User: The target is a type II toxin-antitoxin system RelE/ParE family toxin from Rhizobiaceae.

Target sequence: MSAVLFHPRADGDQDEIYRWTVANWGEGKAAAYITGLHAHLERLAQLPGLWRPLSRRLTVLIETDEPIYVSRYRMHYVFFRRLHEGRLGVLRLIDVRRDMPRKLRRELIQMARDPLQ

Starting nanobody, numbered sequentially along the chain: QVQLQESGGGLVQAGGSLRLSCAASERLTGLWIVGWFRQGPGKEREFAAAIILAGARTYYADSVKGRFTISRDNDKNTVYLQMNSLKPDDTAVYYCAAMLLSPDFNYSAPSSYDYWGQGTQVTVSS

Predicted starting complex, target first:
């Protein structure tokens, strides 16, 4: 049973990262980036005391009583939530250079209400 | 840990089509590579197609290129092999297999795959 689950939107983000990295740096670098991302997520799942909540405004909007957390892996922010049995649910993977407007905040709130499969 | 189950095999006439399914016992993340291999009578298992789930990047053996398409269903825990323009030479037991992505992955080598299904028979009659 995996300690880390991906929302379908996060699966799509990962697909984009992989394809872009293959196109610009080749398959070896893309495989290394994704492998490293998952190693980061596994470590994060084992250390829930270090999880950093996203802003208080977003926390107030989450009616499930679970905050949205953020972490950084290299050039991407990882947005995630706590799941049952101590598992980590990845919501989005966003390039650190991208402007993060209100649309992203609304999207994260909607996704945090969805059950992860 | 991961268990794989193939389905969709059967008898079909030359020129026909079949779609094979590989169902995984748990959701496969982008870390996974899923491959299809086939073994004809008295032959070694040979590579047919593979998909790296991250980015949905696909690979095909020359013998099936243009006729077979590997894909995944994002809503189901399933990888498909669509086989068109089937020939008698495509007759084989088809196996799905899975492995974790690594920087030095080799999608075409059966020895690289850690998890295997039981196989499904495809028979193409003339």
């Amino acid at each position: 049973m995996s300690a880390v689950l991906f929302h379908p939107r996060a699966d799509g983000d990962q697909d984009e990262i992989y394809r872009w990295t293959v196109a610009n740096w080749g398959e070896g670098k893309a495989a290394a980036y994704i492998t490293g991302l998952h190693a980061h997520l596994e470590r994060l799942a084992q250390l829930p005391g270090l999880w950093r909540p996203l802003s208080r405004r977003l926390t107030v909007l989450i009616e499930t009583d679970e905050p949205i957390y953020v972490s950084r892996y290299r050039m991407h922010y990882v947005f995630f939530r706590r799941l049952h049995e101590g598992r980590l649910g990845v919501l989005r993977l966003i390039d650190v250079r991208r402007d993060m407007p209100r649309k992203l905040r609304r999207e994260l709130i909607q996704m945090a209400r969805d059950p992860l499969q | 840990q991961v268990q794989l189950q193939e389905s969709g095999g059967g008898l079909v006439q030359a020129g026909g089509s079949l779609r094979l399914s590989c169902a995984a016992s748990e959701r496969l993340t982008g870390l996974w590579i899923v491959g299809w291999f086939r073994q004809g009578p008295g032959k070694e298992r040979e590579f047919a197609a593979a998909i790296i789930l991250a980015g949905a990047r696909t690979y095909y053996a020359d013998s099936v290129k243009g006729r077979f398409t590997i894909s995944r269903d994002n809503d189901k825990n399933t990888v498909y092999l669509q086989m068109n323009s089937l020939k008698p030479d495509d007759t084989a037991v088809y196996y799905c297999a899975a492995m974790l992505l690594s920087p030095d992955f080799n999608y075409s080598a059966p020895s690289s795959y850690d998890y295997w299904g039981q196989g499904t028979q495809v028979t193409v009659s003339s």

All structures and effects here are computed predictions, not measurements.

What happens with L to P at position 31 and G to S at position 55 of the nanobody?

Advisor: Predicted affinity falls sharply. In the starting design, our template, L31 of CDR1 rests against the target's I34 and H38, while the backbone of G55 in CDR2 hydrogen bonds to the target's D15 and R19. The mutant has no reliable pose. Either replacement could disturb its loop, since proline restricts the backbone and serine lacks glycine's freedom.

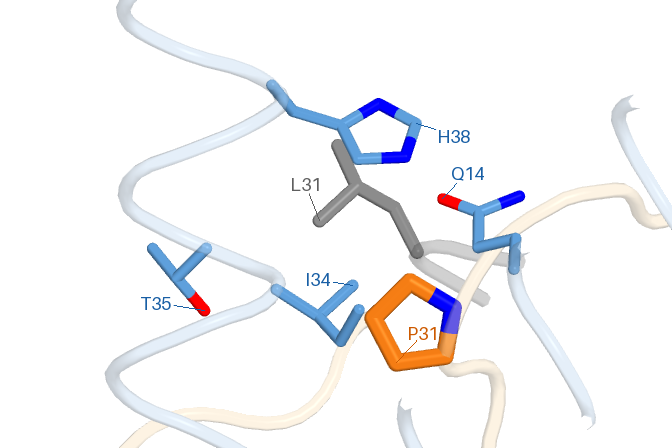
L to P at position 31 near the target's Q14, I34, T35 and H38, with the old side chain gray, the new one orange and target residues blue. The close-ups each come from a single predicted structure, whose polar contacts are dashed; some don't hold up in repeat predictions, and the text doesn't count them.

User: What about G to S at position 55 with R to Y at position 57?

Advisor: Computed binding goes down, so the template stays. S55 lies against the target's D15 and Y18 without glycine's backbone hydrogen bonds. Y57 touches the target's Y18 and R19, giving up arginine's contact with V22 and salt bridge to E27. The nanobody's A54, L101 and F105 also lose contacts. The new packing apparently cannot make up for these losses.

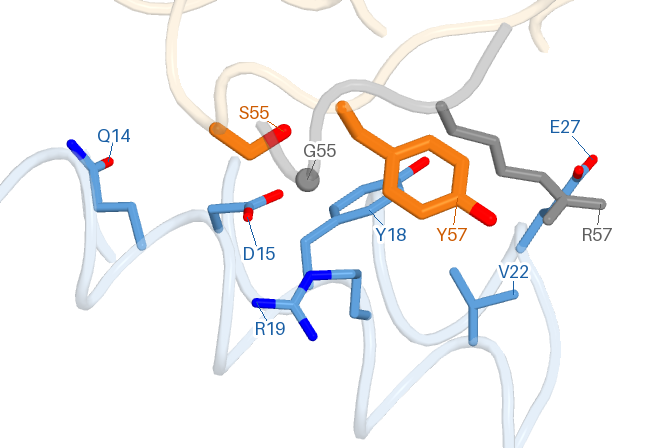
G to S at position 55 and R to Y at position 57, with the target's D15, Y18, R19, V22 and E27.

User: In CDR3, what do L to N at position 101 and F to R at position 105 do?

Advisor: They are predicted to impair binding and are dropped. The template's L101 packs against the target's A31 and I34, and its F105 against E27 and A31. The mutant cannot be placed with confidence, but polar side chains plausibly suit this largely nonpolar patch less well.

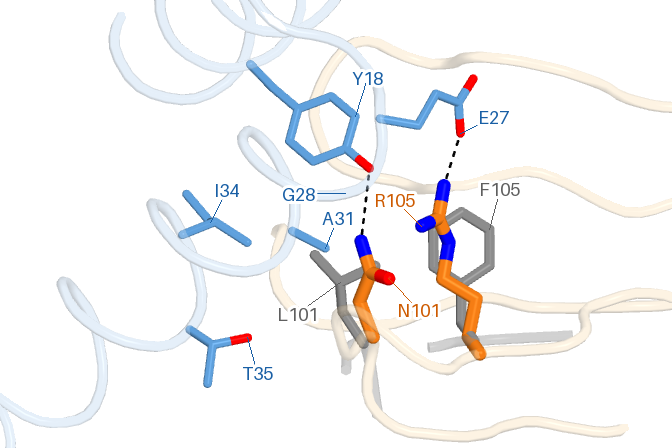
L to N at position 101 and F to R at position 105, with the target's E27, A31 and I34.

User: And S to T at position 102 with F to W at position 105?

Advisor: Predicted affinity is lower, leaving the template unchanged. Its S102 only grazes the target's A31 and T35, while its F105 sits against E27 and A31. Tryptophan might be too bulky there, though with two replacements and an uncertain pose, that is a guess.

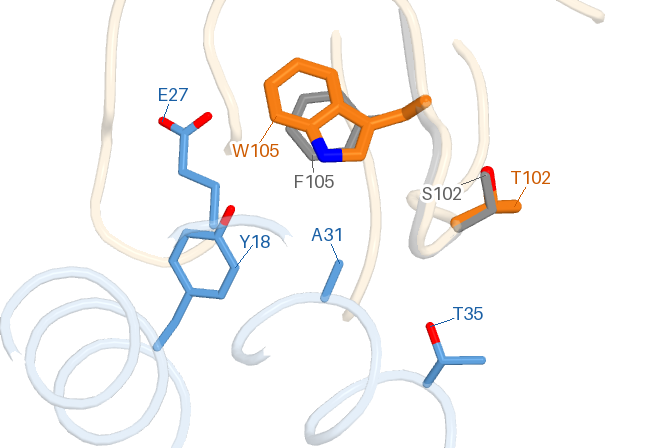
S to T at position 102 and F to W at position 105, with the target's E27, A31 and T35.

User: How does Y to V at position 59, in CDR2, fare?

Advisor: Predicted affinity rises greatly, and this mutant becomes the template. Y59 hydrogen bonds to the target's E27 and packs against it, whereas V59 makes no consistent target contact. Meanwhile, the target's I34 gains contact with the nanobody's A54 and loses it with L31. These contacts do not explain the gain, although removing the large ring may let the loops settle better.

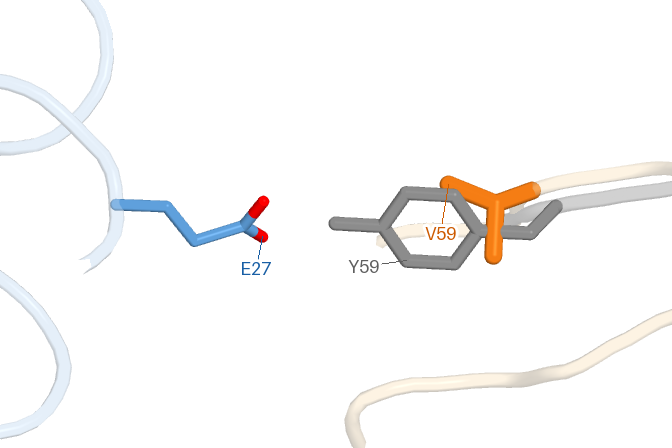
Y to V at position 59, with the target's E27.

User: Suppose we combine A to F at position 56 with F to W at position 105.

Advisor: That is expected to reduce affinity severely, so neither is kept. The template's A56 just brushes the target's D15 and R19, and its F105 lies against E27 and A31. No dependable pose emerges. Both replacements add bulk and could crowd the interface. W105 recurs in losing mutants, but always with a partner.

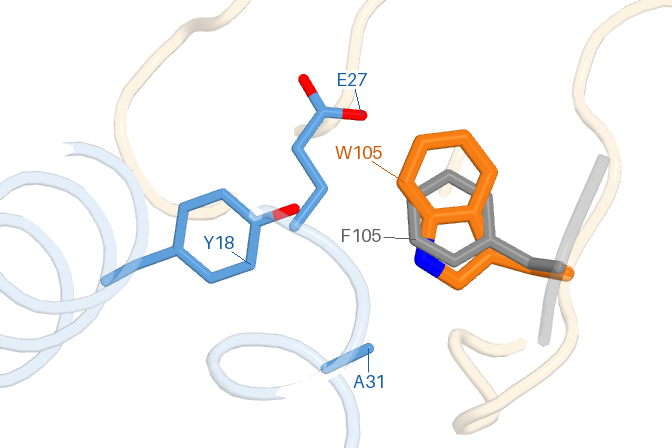
F to W at position 105, with the target's Y18, E27 and A31.

User: What comes of L to S at position 31 and A to L at position 54?

Advisor: Computed binding goes down steeply, and the template stands. Its L31 packs against the target's T35 and H38, but serine scarcely reaches I34 and H38. L54 adds the target's Q14 and D15 to alanine's contacts with Y18 and I34. The salt bridge to the target's D11 also passes from the nanobody's K76 to its R27. Lost packing at position 31, or leucine beside a charged aspartate, could be costly.

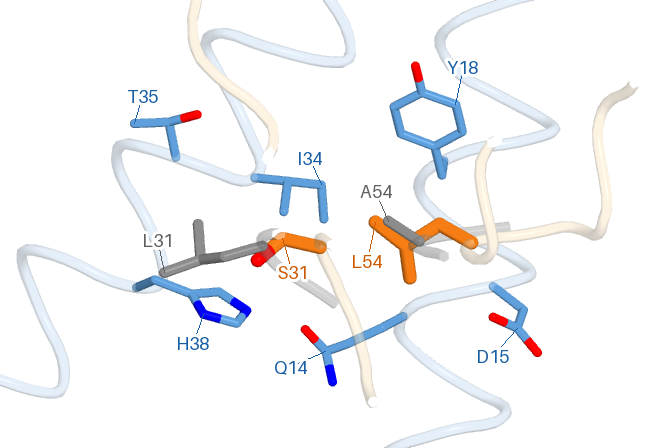
L to S at position 31 and A to L at position 54, with the target's Q14, D15, Y18, I34, T35 and H38.

User: And A to P at position 54 alone?

Advisor: Predicted affinity falls, so alanine stays. A54 touches the target's Y18 and I34, while proline keeps only Y18. The nanobody's R57 gains contact with the target's V22, evidently without compensating. Proline may constrain CDR2 next to the hydrogen-bonding backbone of its G55.

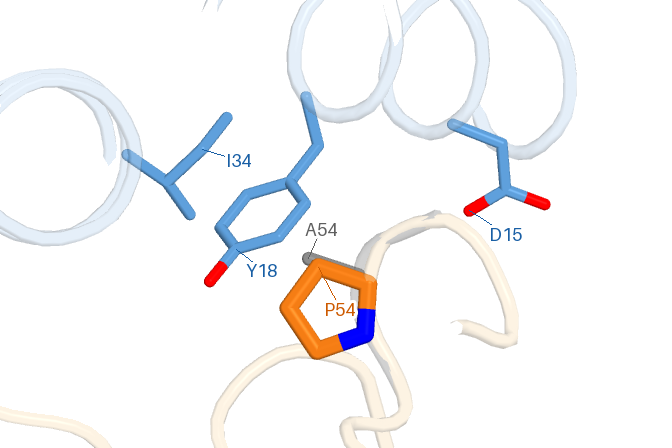
A to P at position 54, with the target's D15, Y18 and I34.

User: In CDR1, what about G to R at position 30 and L to I at position 31?

Advisor: The pair is predicted to improve binding and enters the template. G30 hardly touches the target's Q14 and I34, whereas R30 packs against D11 and Q14 and forms salt bridges with D11 and D15. I31 retains leucine's contacts with the target's T35 and H38 and adds I34. The nanobody's A54 and L101 lose I34, and its K76 loses D11. A positive charge suits the two aspartates and isoleucine suits the nonpolar I34, so either replacement may contribute.

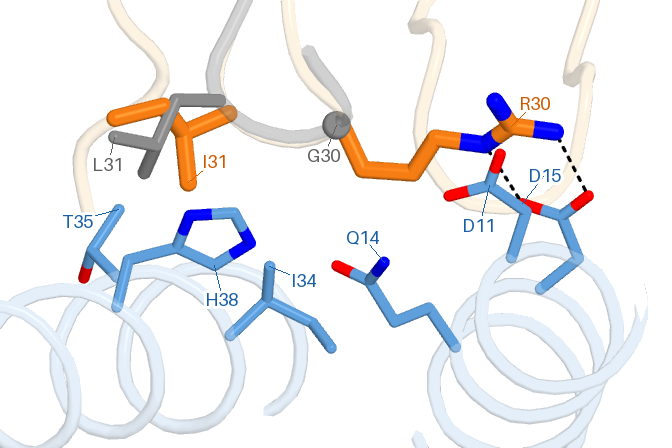
G to R at position 30 and L to I at position 31, with the target's D11, Q14, D15, I34, T35 and H38.

User: What is the effect of R to Y at position 27 with G to A at position 55?

Advisor: Predicted affinity is much lower, and both are discarded. In this template, R27 of CDR1 touches the target's Q117, and G55 still hydrogen bonds to D15 and R19. The mutant's placement is unresolved. Even a methyl group may be too much at position 55, though losing the arginine could also matter.

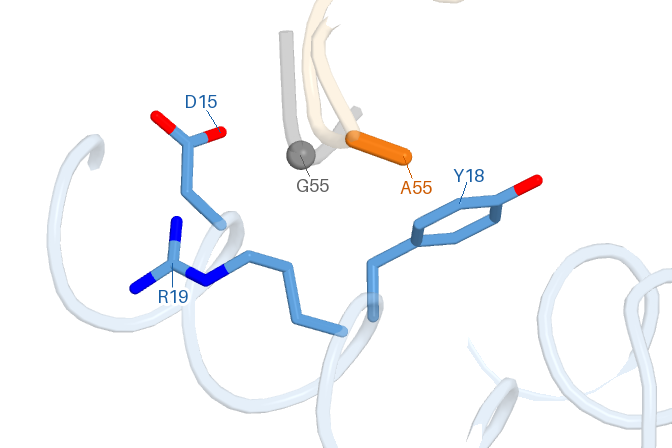
G to A at position 55, with the target's D15, Y18 and R19.

User: How about I to T at position 31 and G to K at position 55?

Advisor: These are predicted to impair binding badly, so the template holds. Its I31 packs against the target's I34, T35 and H38, and its G55 binds D15 and R19 through the backbone. There is no trustworthy pose to compare. Threonine offers less nonpolar surface, and lysine puts a long, positive side chain near the target's R19.

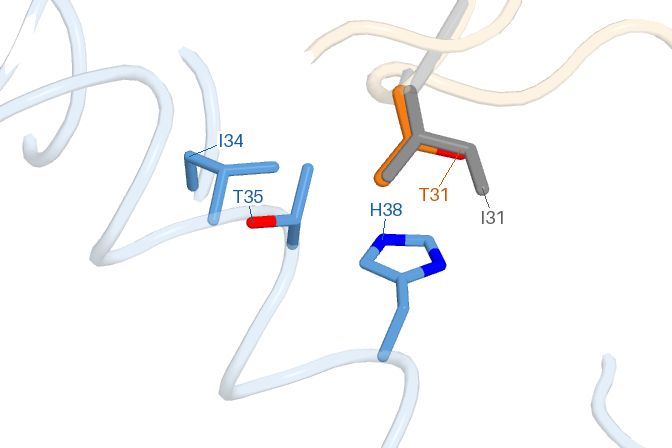
I to T at position 31, with the target's I34, T35 and H38.

User: What follows from A to G at position 56 and S to T at position 102?

Advisor: Computed binding goes up, making this the template. A56 only skims the target's D15, and G56 has no lasting contact. Serine and threonine at position 102 both just graze the target's A31. The nanobody's P103 gains contact with the target's G28, while its R57 stops packing against E27 and its F105 against A31. The contacts offer no clear explanation, so the benefit may lie in loop shape. T102 is evidently acceptable here, which casts more suspicion on its earlier partner, W105.

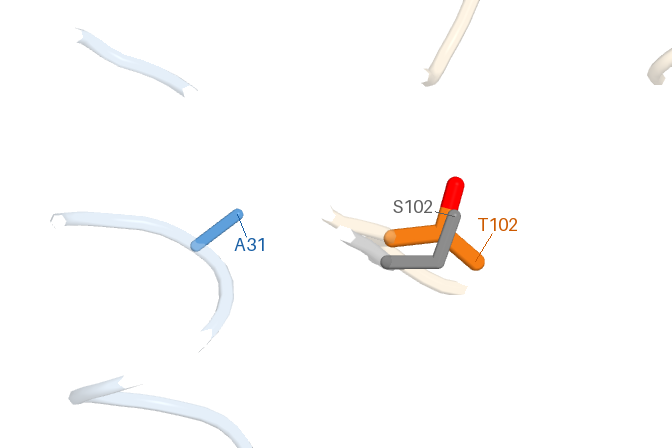
S to T at position 102, with the target's A31.

User: And I to V at position 52 with A to G at position 54, both in CDR2?

Advisor: Predicted affinity falls, and neither is carried forward. The template's I52 and A54 both rest on the target's Y18. V52 still does, but G54 makes only faint contact with D15 and Y18. The nanobody's P103 loses the target's G28, while its R57 regains packing on E27. Trimming both side chains probably covers the tyrosine ring less well.

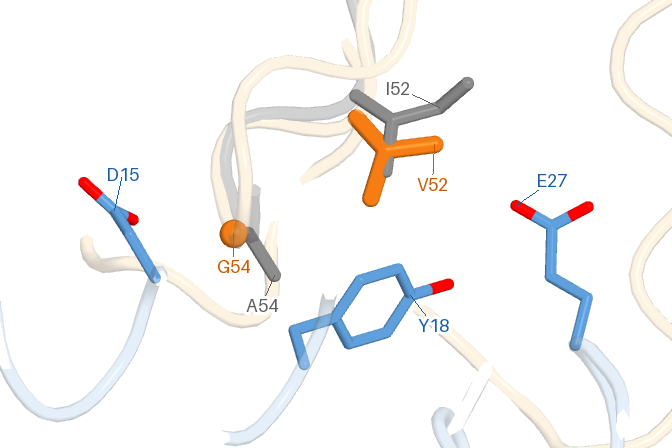
I to V at position 52 and A to G at position 54, with the target's D15, Y18 and E27.

User: What do G to N at position 55 and R to K at position 57 give?

Advisor: A large drop in predicted affinity, so the template remains. N55 touches the target's Y18 instead of hydrogen bonding to D15 and R19, and K57, though still positive, loses the salt bridge to E27. The nanobody's R30 gains hydrogen bonds to the target's Q14 and D11 backbone, but its I52 leaves Y18 and its R27 loses a salt bridge to D11. Losing both polar anchors of CDR2 is a likely cause.

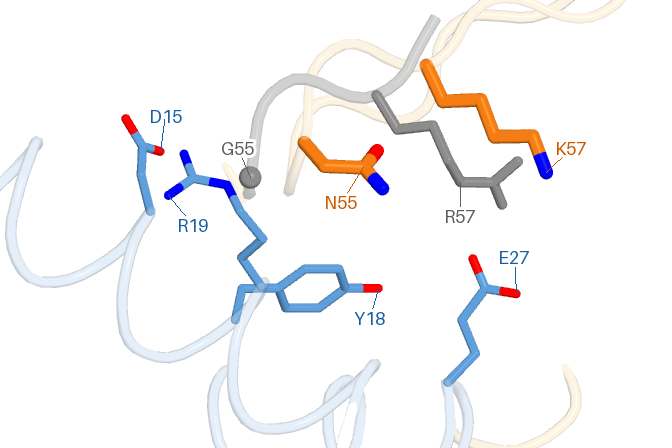
G to N at position 55 and R to K at position 57, with the target's D15, Y18, R19 and E27.

User: What about T to N at position 29, in CDR1?

Advisor: Predicted affinity is essentially unchanged, and threonine is retained. Both residues lie against the target's H38, suggesting that either small polar side chain can supply this contact.

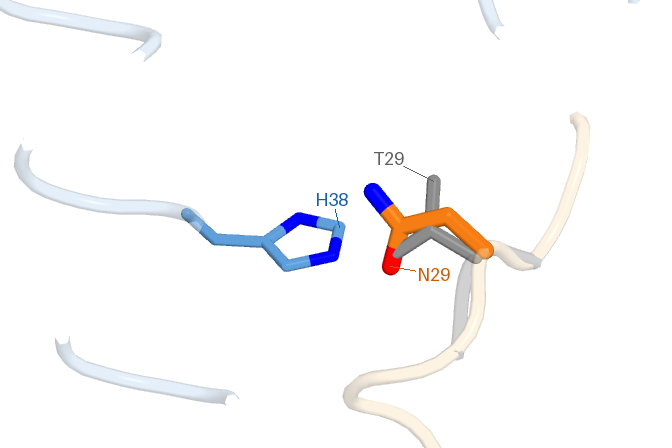
T to N at position 29, with the target's H38.

User: And A to R at position 54?

Advisor: It is expected to reduce affinity greatly and is not kept. Where A54 packs only on the target's Y18, arginine also forms salt bridges with D11 and D15 and hydrogen bonds to Q14 and the D11 backbone. However, the pose shifts. The nanobody's W32 meets the target's Y18, and its R30 leaves D11 and Q14 for a salt bridge with E42. The two arginines appear to compete for one acidic patch, so the new contacts come at the expense of the existing fit.

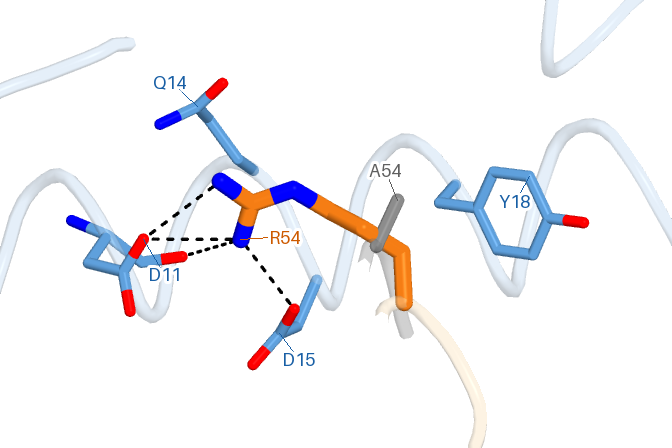
A to R at position 54, with the target's D11, Q14, D15 and Y18.

User: What happens with R to Y at position 30 and I to T at position 52?

Advisor: Computed binding goes far down, so the template is kept. Its R30 forms salt bridges with the target's D11 and D15, and its I52 packs on Y18. The mutant has no convincing pose, but tyrosine cannot supply the charge, and threonine is probably a poorer partner for the ring.

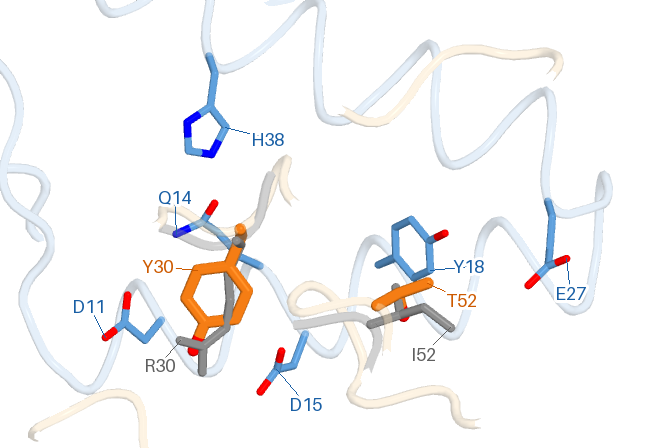
R to Y at position 30 and I to T at position 52, with the target's D11, Q14, D15 and Y18.

User: Which design is best overall, and what does this target want?

Advisor: The best carries G to R at position 30, L to I at position 31, A to G at position 56, Y to V at position 59 and S to T at position 102. Its predicted affinity is far higher than the starting design's, and its modelled interface is confident.

Final sequence: QVQLQESGGGLVQAGGSLRLSCAASERLTRIWIVGWFRQGPGKEREFAAAIILAGGRTVYADSVKGRFTISRDNDKNTVYLQMNSLKPDDTAVYYCAAMLLTPDFNYSAPSSYDYWGQGTQVTVSS

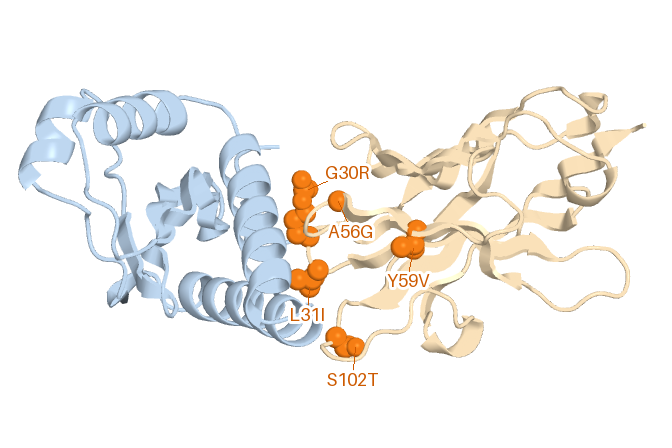
The final complex, with the target pale blue, the nanobody pale orange and side chains that differ from the start as orange spheres.

The predictions favor positive charge facing the acidic residues on the target's helices: the nanobody's R27 at D11, R30 at D11 and D15, and R57 at E27. They also favor nonpolar packing, with the nanobody's I31 against I34, T35 and H38, and its I52 and A54 against Y18. In CDR3, L101 meets the target's Y18, A31 and T35, P103 meets G28 and A32, and F105 meets E27. Much of this rests on paired replacements, so individual contributions are uncertain.

In CDR2, the predictions favor alanine at position 54, valine over tyrosine at position 59, and glycine at position 55, whose backbone bonds to the target's D15 and R19. Every mutant replacing that glycine loses predicted affinity, though each carries a second replacement. They argue against proline or arginine at position 54 and, less directly, against proline or small polar residues at position 31 and extra bulk at positions 56 and 105. Added contacts are best avoided when they displace an anchor already in place.